Designing a minibinder for an HTH arsR-type domain-containing protein

Target, an HTH arsR-type domain-containing protein: MSRPLYQLKAEFFKTLGHPARIRVLELLSQREHAVAEMLPEVGIEATNLSQHLALLRRAGLVATRKEGSNVYYSLTSPQVAELLAVARAILTGVLSGQVELLEDLRTAASSVVATGQATDMPDSASGGH

Starting binder: HEEEQEEAEEEAELLALGIFYIYLPLWLEDVEEEGMSREEKEEMFEEFDEFLEQFRNSKSPRVRRAYRALRRIVRRLRRILLA

Co-folded model of the target and the binder:
Amino acid sequence: MSRPLYQLKAEFFKTLGHPARIRVLELLSQREHAVAEMLPEVGIEATNLSQHLALLRRAGLVATRKEGSNVYYSLTSPQVAELLAVARAILTGVLSGQVELLEDLRTAASSVVATGQATDMPDSASGGH
Amino acid sequence: HEEEQEEAEEEAELLALGIFYIYLPLWLEDVEEEGMSREEKEEMFEEFDEFLEQFRNSKSPRVRRAYRALRRIVRRLRRILLA
Repeated sequence: MSRPLYQLKAEFFKTLGHPARIRVLELLSQREHAVAEMLPEVGIEATNLSQHLALLRRAGLVATRKEGSNVYYSLTSPQVAELLAVARAILTGVLSGQVELLEDLRTAASSVVATGQATDMPDSASGGH
Repeated sequence: HEEEQEEAEEEAELLALGIFYIYLPLWLEDVEEEGMSREEKEEMFEEFDEFLEQFRNSKSPRVRRAYRALRRIVRRLRRILLA
């Protein structure tokens, strides 16, 4: 089944768009974990954690292995940990310039609609396209 | 232990918002390049609203500040792209 790439990117964003799932991925960046090890660190109900793990597994971000009666979760690729590190670095830079966060995103949005207009365009002027 | 948990929760919330900040320009590029229908855009805006609502009542003033900034941006984009 072939899906357009933009839909896959949207599903990826949605998968990463929950703090509990981010916590899980951060723990798994350190080492693999059993569910029982993750529960106290994430601090949510076991049913909710199971649902988040299922979403992460469906998205291909975590994998499982069985050892006896235990199921252990791990990142599917070290690139998942690298993604989190890059996102953290970008966020740190953006939040340090907090006023520019609004300006940068507003300008980028106006530029996409206006097809490449220069920076610092007033909101009302950009709506003319 | 509890202070460490709260700090970790704040960082996870900020990271989730940061990922949204990274994704939003990529989504805008896709809107232009893929010729998304009005219905597809409306569906994504509903998902953006649902995502952002998670942070409205965060205990962290930093998270609430980022939430309000991103909420204003999303409202602006909705007017531009669905006008």

All structures and binding outcomes here are computed predictions that only experiments could confirm.

1. Problem: The starting binder is the first parent, meaning the best design so far. How does it respond to Leu14Lys in helix 1 together with Arg76Ser in helix 3? Solution: The pair comes out far behind in the prediction and is discarded. Binder Leu14 rests against target Leu91 and Leu95, while binder Arg76 has no consistent partner. The variant cannot be placed reliably on the target. A charge beside two leucines is a plausible cause, but this round does not separate the replacements.

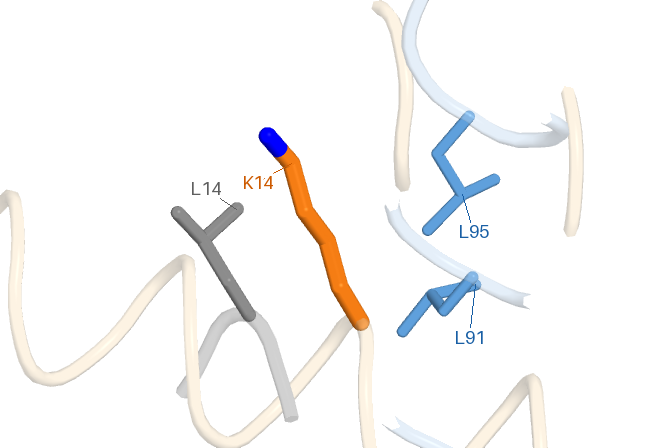
Leu14Lys beside target Leu91 and Leu95, with the old side chain gray, the new one orange and target residues blue. The close-ups each come from a single predicted structure, whose polar contacts are dashed; only those that persist from model to model count as bonds in the text.

2. Problem: What does Ala16Met do in helix 1? Solution: It comes out ahead in the prediction and becomes the parent. Alanine only grazes target Leu16 and Ile22, whereas methionine lies against target Gly17, His18, Pro19 and Ile22. Its long, flexible, nonpolar side chain probably fills space that alanine leaves empty. Elsewhere, binder Met44 gains contact with target Phe13, while binder Glu13 and Phe55 let go of target Pro19.

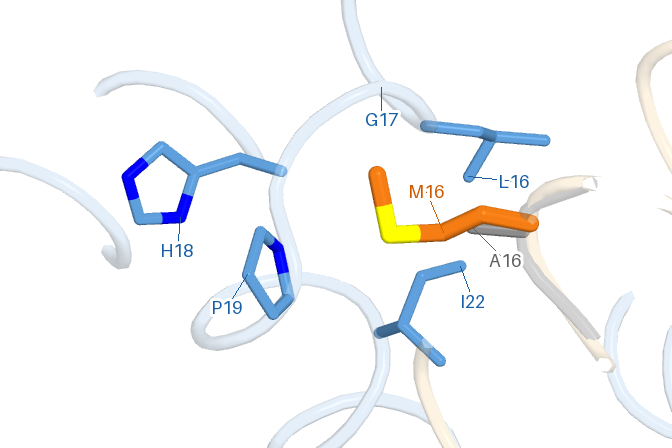
Ala16Met with target Leu16, Gly17, His18, Pro19 and Ile22.

3. Problem: How do Met36Pro in a loop and Ala69Ile in helix 3 fare together? Solution: The prediction puts them behind, so the parent stays. Binder position 36 still touches target Tyr6, but position 69 trades target Leu102 for Val94, and the binder shifts. Its Ile22 and Asp30 gain contacts, while its Met44 and Phe48 both lose target Phe13. That lost nonpolar packing may outweigh the gains, though either replacement could be responsible.

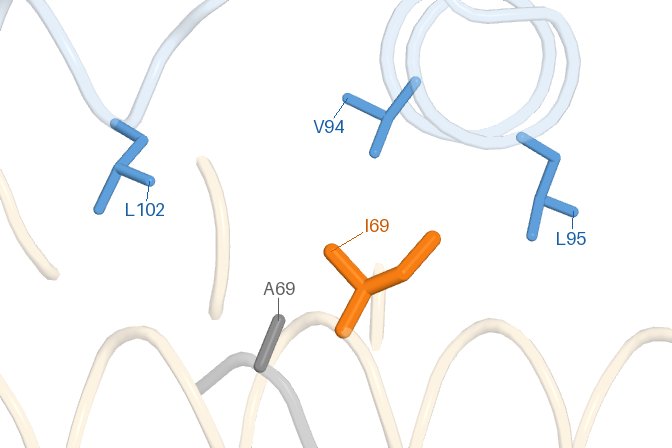
Ala69Ile with target Val94, Leu95 and Leu102.

4. Problem: What follows from Leu70Ile and Ile80Arg, both in helix 3? Solution: This variant falls far behind in the prediction and is dropped. In the parent, Leu70 brushes target Leu105 and Ile80 sits against target Val113. No dependable bound arrangement emerges afterward. Charged arginine may be a poor neighbor for valine, and isoleucine favors helices less than leucine, but neither effect is isolated.

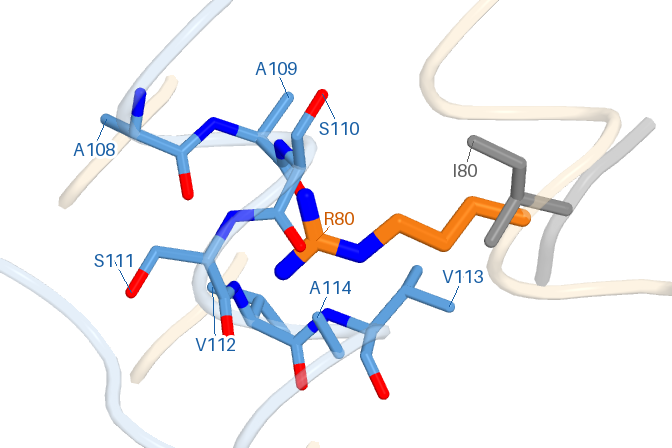
Ile80Arg overlaid on the parent's pose, near target Ala109, Val112 and Val113.

5. Problem: Where does Glu9Tyr in helix 1 leave the design? Solution: It ends up behind in the prediction and is not kept. Glutamate has no regular target partner, while tyrosine reaches target Pro19. Binder Tyr21 also gains a hydrogen bond to the backbone of target Leu102, but binder Met44 loses target Phe13. That loss may matter, although these mixed changes give no clear explanation.

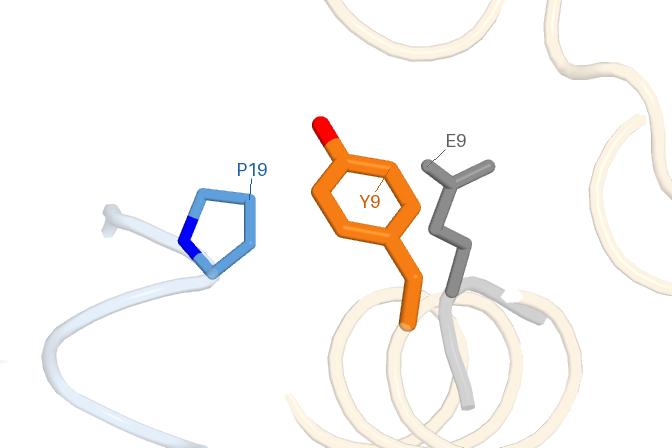
Glu9Tyr beside target Pro19.

6. Problem: What is the effect of Tyr23Phe in helix 1? Solution: The prediction places it far behind the parent, which stands. Binder Tyr23 nestles against target Lys9, Ala10 and Phe13, whereas the phenylalanine variant has no trustworthy placement. Only a hydroxyl group is removed, which suggests that it matters, but the contacts show no hydrogen bond to the target that would explain why.

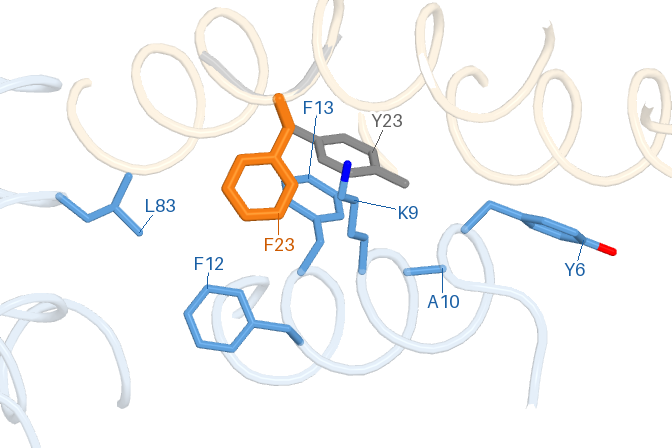
Tyr23Phe with target Tyr6, Lys9, Ala10 and Phe13.

7. Problem: How does helix 1 respond to Glu32Pro? Solution: The design lands far behind in the prediction and is set aside. Binder Glu32 touches target Gly116, and with proline the complex becomes uncertain. Proline lacks the backbone hydrogen used in helical hydrogen bonds, so it may distort this end of the helix.

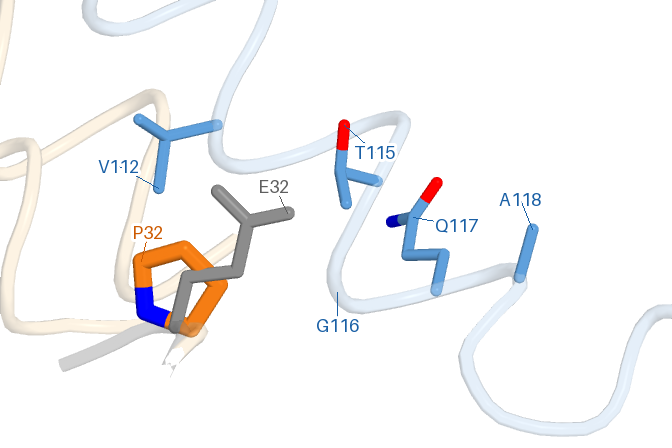
Glu32Pro near target Val112, Thr115 and Gly116.

8. Problem: What happens with Leu28Asp, also in helix 1? Solution: It comes out far behind in the prediction, leaving the parent unchanged. Binder Leu28 leans on target Ala109, while the variant finds no convincing position. Short, charged aspartate is costly to remove from water and probably cannot stand in for leucine on this nonpolar surface.

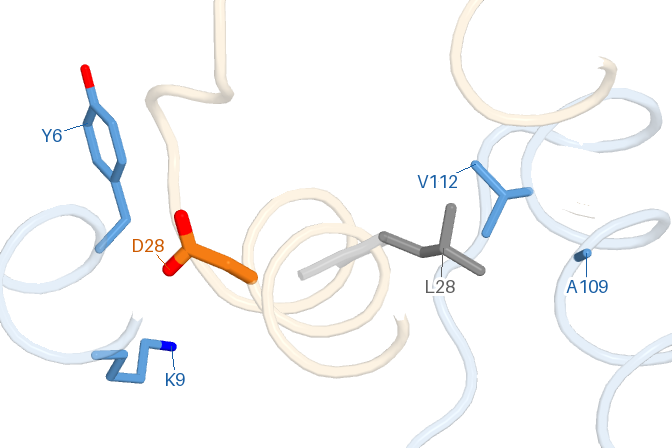
Leu28Asp overlaid on the parent's pose, with target Tyr6, Lys9, Ala109 and Val112.

9. Problem: How does Leu77Phe in helix 3 compare with the parent? Solution: It trails far behind in the prediction and is discarded. Binder Leu77 also meets target Ala109, but the variant's contacts cannot be assigned with confidence. Both side chains are hydrophobic, so shape is the likelier issue: the broad, rigid ring may not fit.

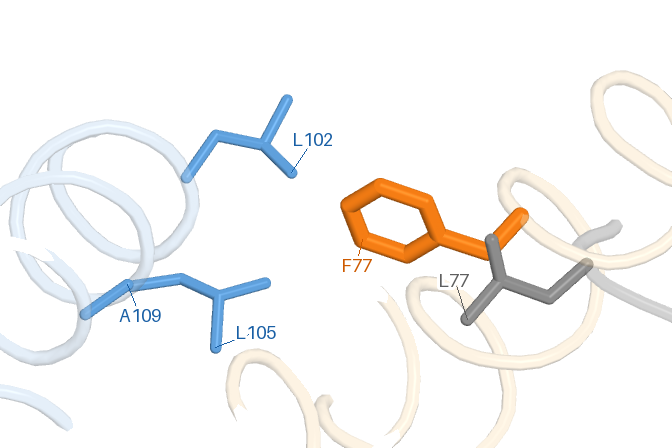
Leu77Phe with target Leu102, Leu105 and Ala109.

10. Problem: What comes of combining Glu40Trp and Phe48Val in helix 2? Solution: In the prediction, the pair finishes far behind, and neither is kept. Binder Glu40 touches and hydrogen-bonds to target Tyr6, and binder Phe48 presses against target Phe13. The variant lacks a reliable binding mode. Tryptophan cannot accept a hydrogen bond as glutamate does, and valine has less reach than phenylalanine, so either or both could be at fault.

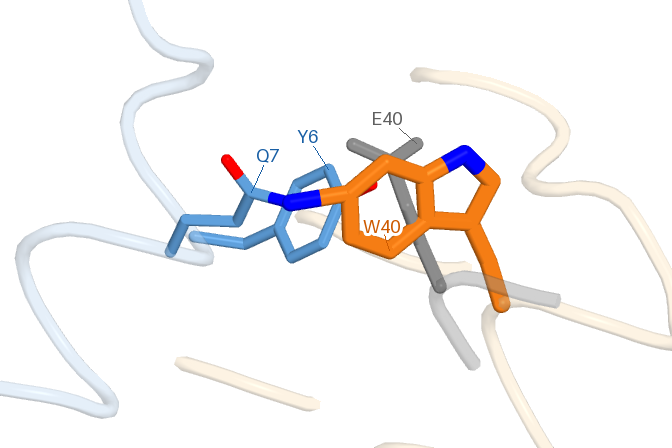
Glu40Trp beside target Tyr6 and Gln7.

11. Problem: How do Ile22Val in helix 1 and Glu47Ser in helix 2 perform? Solution: They fall far behind in the prediction, and the parent remains. Binder Ile22 contacts target Ala87 and Ile90, while binder Glu47 lies along target Lys14. With both shortened, no well-defined complex emerges. Lost packing is plausible at either site, and this round alone cannot tell them apart.

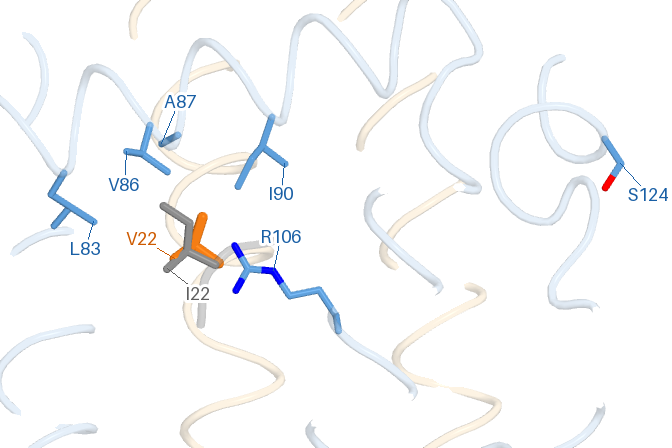
Ile22Val with target Leu83, Val86, Ala87, Ile90 and Arg106.

12. Problem: What does Ile22Val do by itself? Solution: It too comes out far behind in the prediction and is dropped. Valine keeps the contact with target Ile90 but loses target Ala87, suggesting that isoleucine's extra carbon is needed to span both. This replacement is enough to produce a large setback, while the effect of Glu47Ser remains unknown.

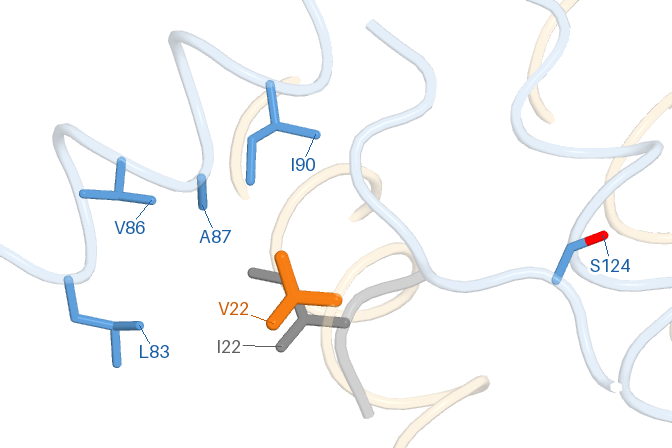
Ile22Val with target Leu83, Val86, Ala87 and Ile90.

13. Problem: What results from Leu14Val in helix 1 with Arg62Glu in helix 3? Solution: The pair moves ahead in the prediction, and both enter the parent. Binder position 14 keeps target Leu91 but gives up target Leu95, which binder position 62 touches before and after. Binder Arg76 gains a hydrogen bond to target Ser110. Unlike the lysine of round 1, valine keeps position 14 nonpolar, which may suit its surroundings, but neither replacement can be credited alone.

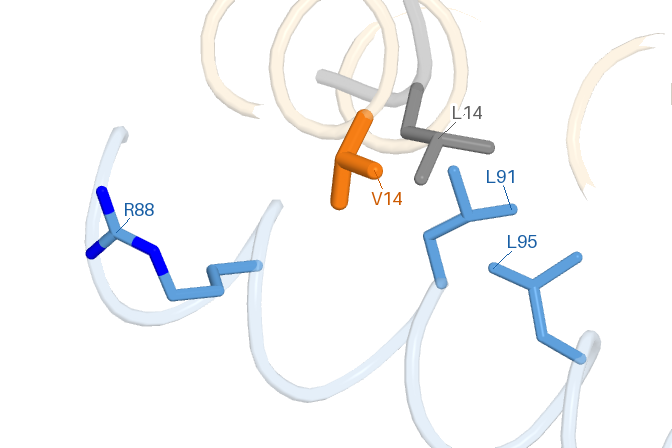
Leu14Val with target Arg88, Leu91 and Leu95.

14. Problem: Where does Ile73Glu in helix 3 place the design? Solution: It comes out about level in the prediction, so the parent is retained. Isoleucine's packing against target Leu102 and Arg106 gives way to a salt bridge with that arginine. Binder Tyr21 loses its packing against target Leu102, and binder Arg76 its hydrogen bond. The new charge pairing may roughly offset these losses.

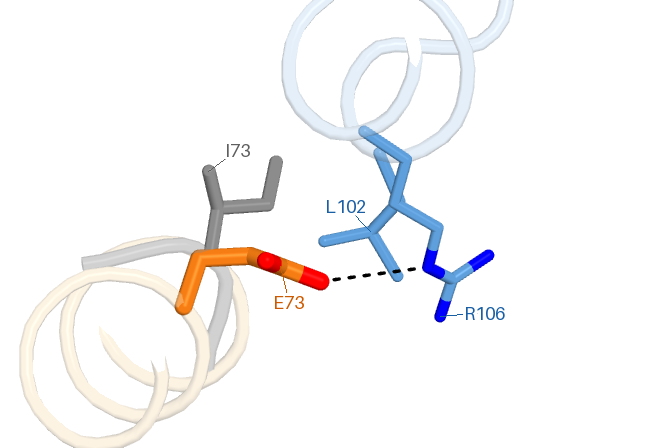
Ile73Glu with target Leu102 and Arg106.

15. Problem: How does Leu15Ile in helix 1 fare? Solution: The prediction puts it ahead, making it the parent. Both side chains touch target Ile22, Glu26, Leu84 and Arg88, and the hydrogen bond from binder Arg76 to target Ser110 disappears. The contacts therefore do not explain the gain, though isoleucine's different branching may fit this patch more closely.

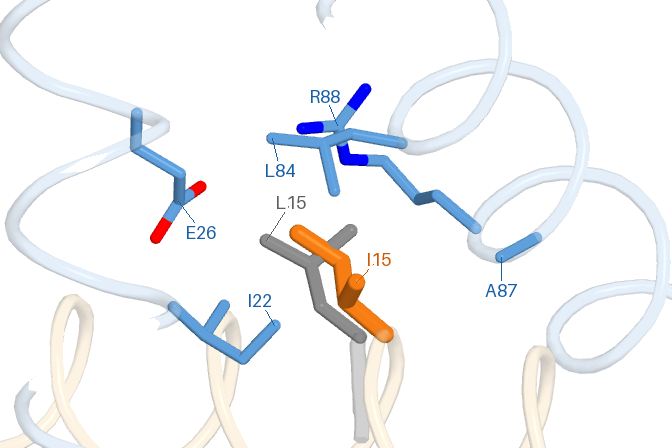
Leu15Ile with target Ile22, Glu26, Leu84, Ala87 and Arg88.

16. Problem: What do Pro25Arg in helix 1 and Gly35Asn in the following loop do together? Solution: They come out behind in the prediction and are not adopted. Binder position 25 still meets target Leu105, and position 35 has no lasting contact in either form. Binder Glu47 gains a salt bridge with target Lys14, but binder Met44 and Phe48 part from target Phe13. As in round 3, that loss may be the cost, though it cannot be traced to one replacement.

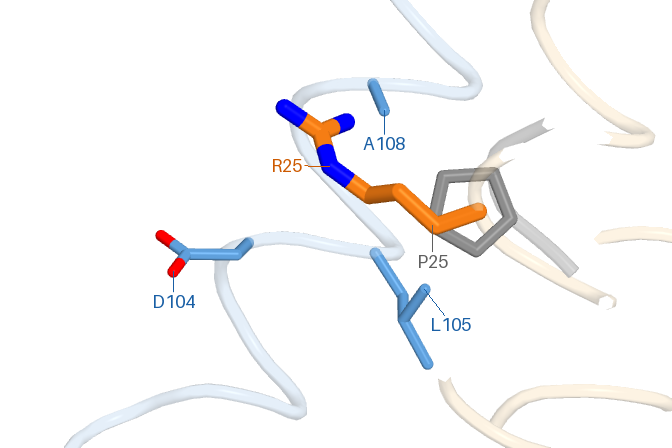
Pro25Arg with target Asp104, Leu105 and Ala108.

The best design overall is the parent from round 15. It carries Leu14Val, Leu15Ile, Ala16Met and Arg62Glu, and comes out far ahead of the starting binder in the prediction.

Its sequence: HEEEQEEAEEEAEVIMLGIFYIYLPLWLEDVEEEGMSREEKEEMFEEFDEFLEQFRNSKSPEVRRAYRALRRIVRRLRRILLA

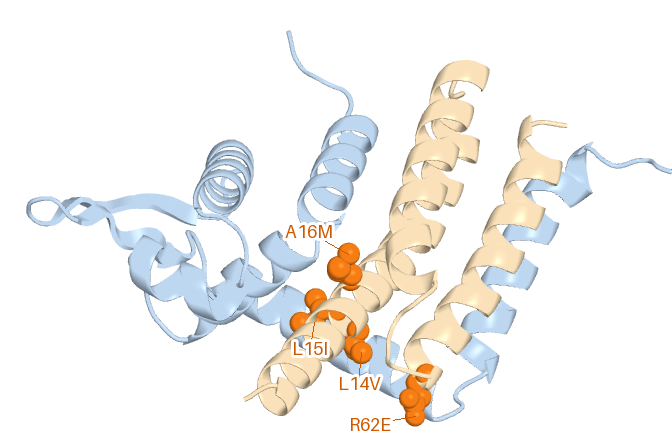
The whole final complex, with the target pale blue, the binder pale orange and side chains that differ from the start as orange spheres.

Against this target, the predictions favor a closely fitted, mostly nonpolar face on binder helix 1. That means methionine at 16 for target Gly17, His18, Pro19 and Ile22, isoleucine at 15 and 22, tyrosine at 23 and leucine at 28. Valine at 14 and glutamate at 62 are supported only as a pair. In helix 3, binder Leu77 and Ile80 provide aliphatic contacts to target Ala109 and Val113, while position 73 accepts isoleucine or glutamate beside target Arg106.

The favored model also keeps binder Phe20, Met44, Phe48 and Phe51 around target Phe13, and binder Tyr21 against target Ile90, Val94 and nearby leucines. Polar links join binder Glu11, Asp30 and Glu40 to target Arg88, Lys9 and Tyr6 respectively, although none is tested alone.

The predictions argue against shortening binder Ile22, removing the hydroxyl of Tyr23, or placing aspartate at 28, proline at 32 or phenylalanine at 77. Tyrosine at 9 carries a smaller penalty. More tentatively, they discourage positive charge at binder positions 14 and 80, and changes that loosen the packing around target Phe13.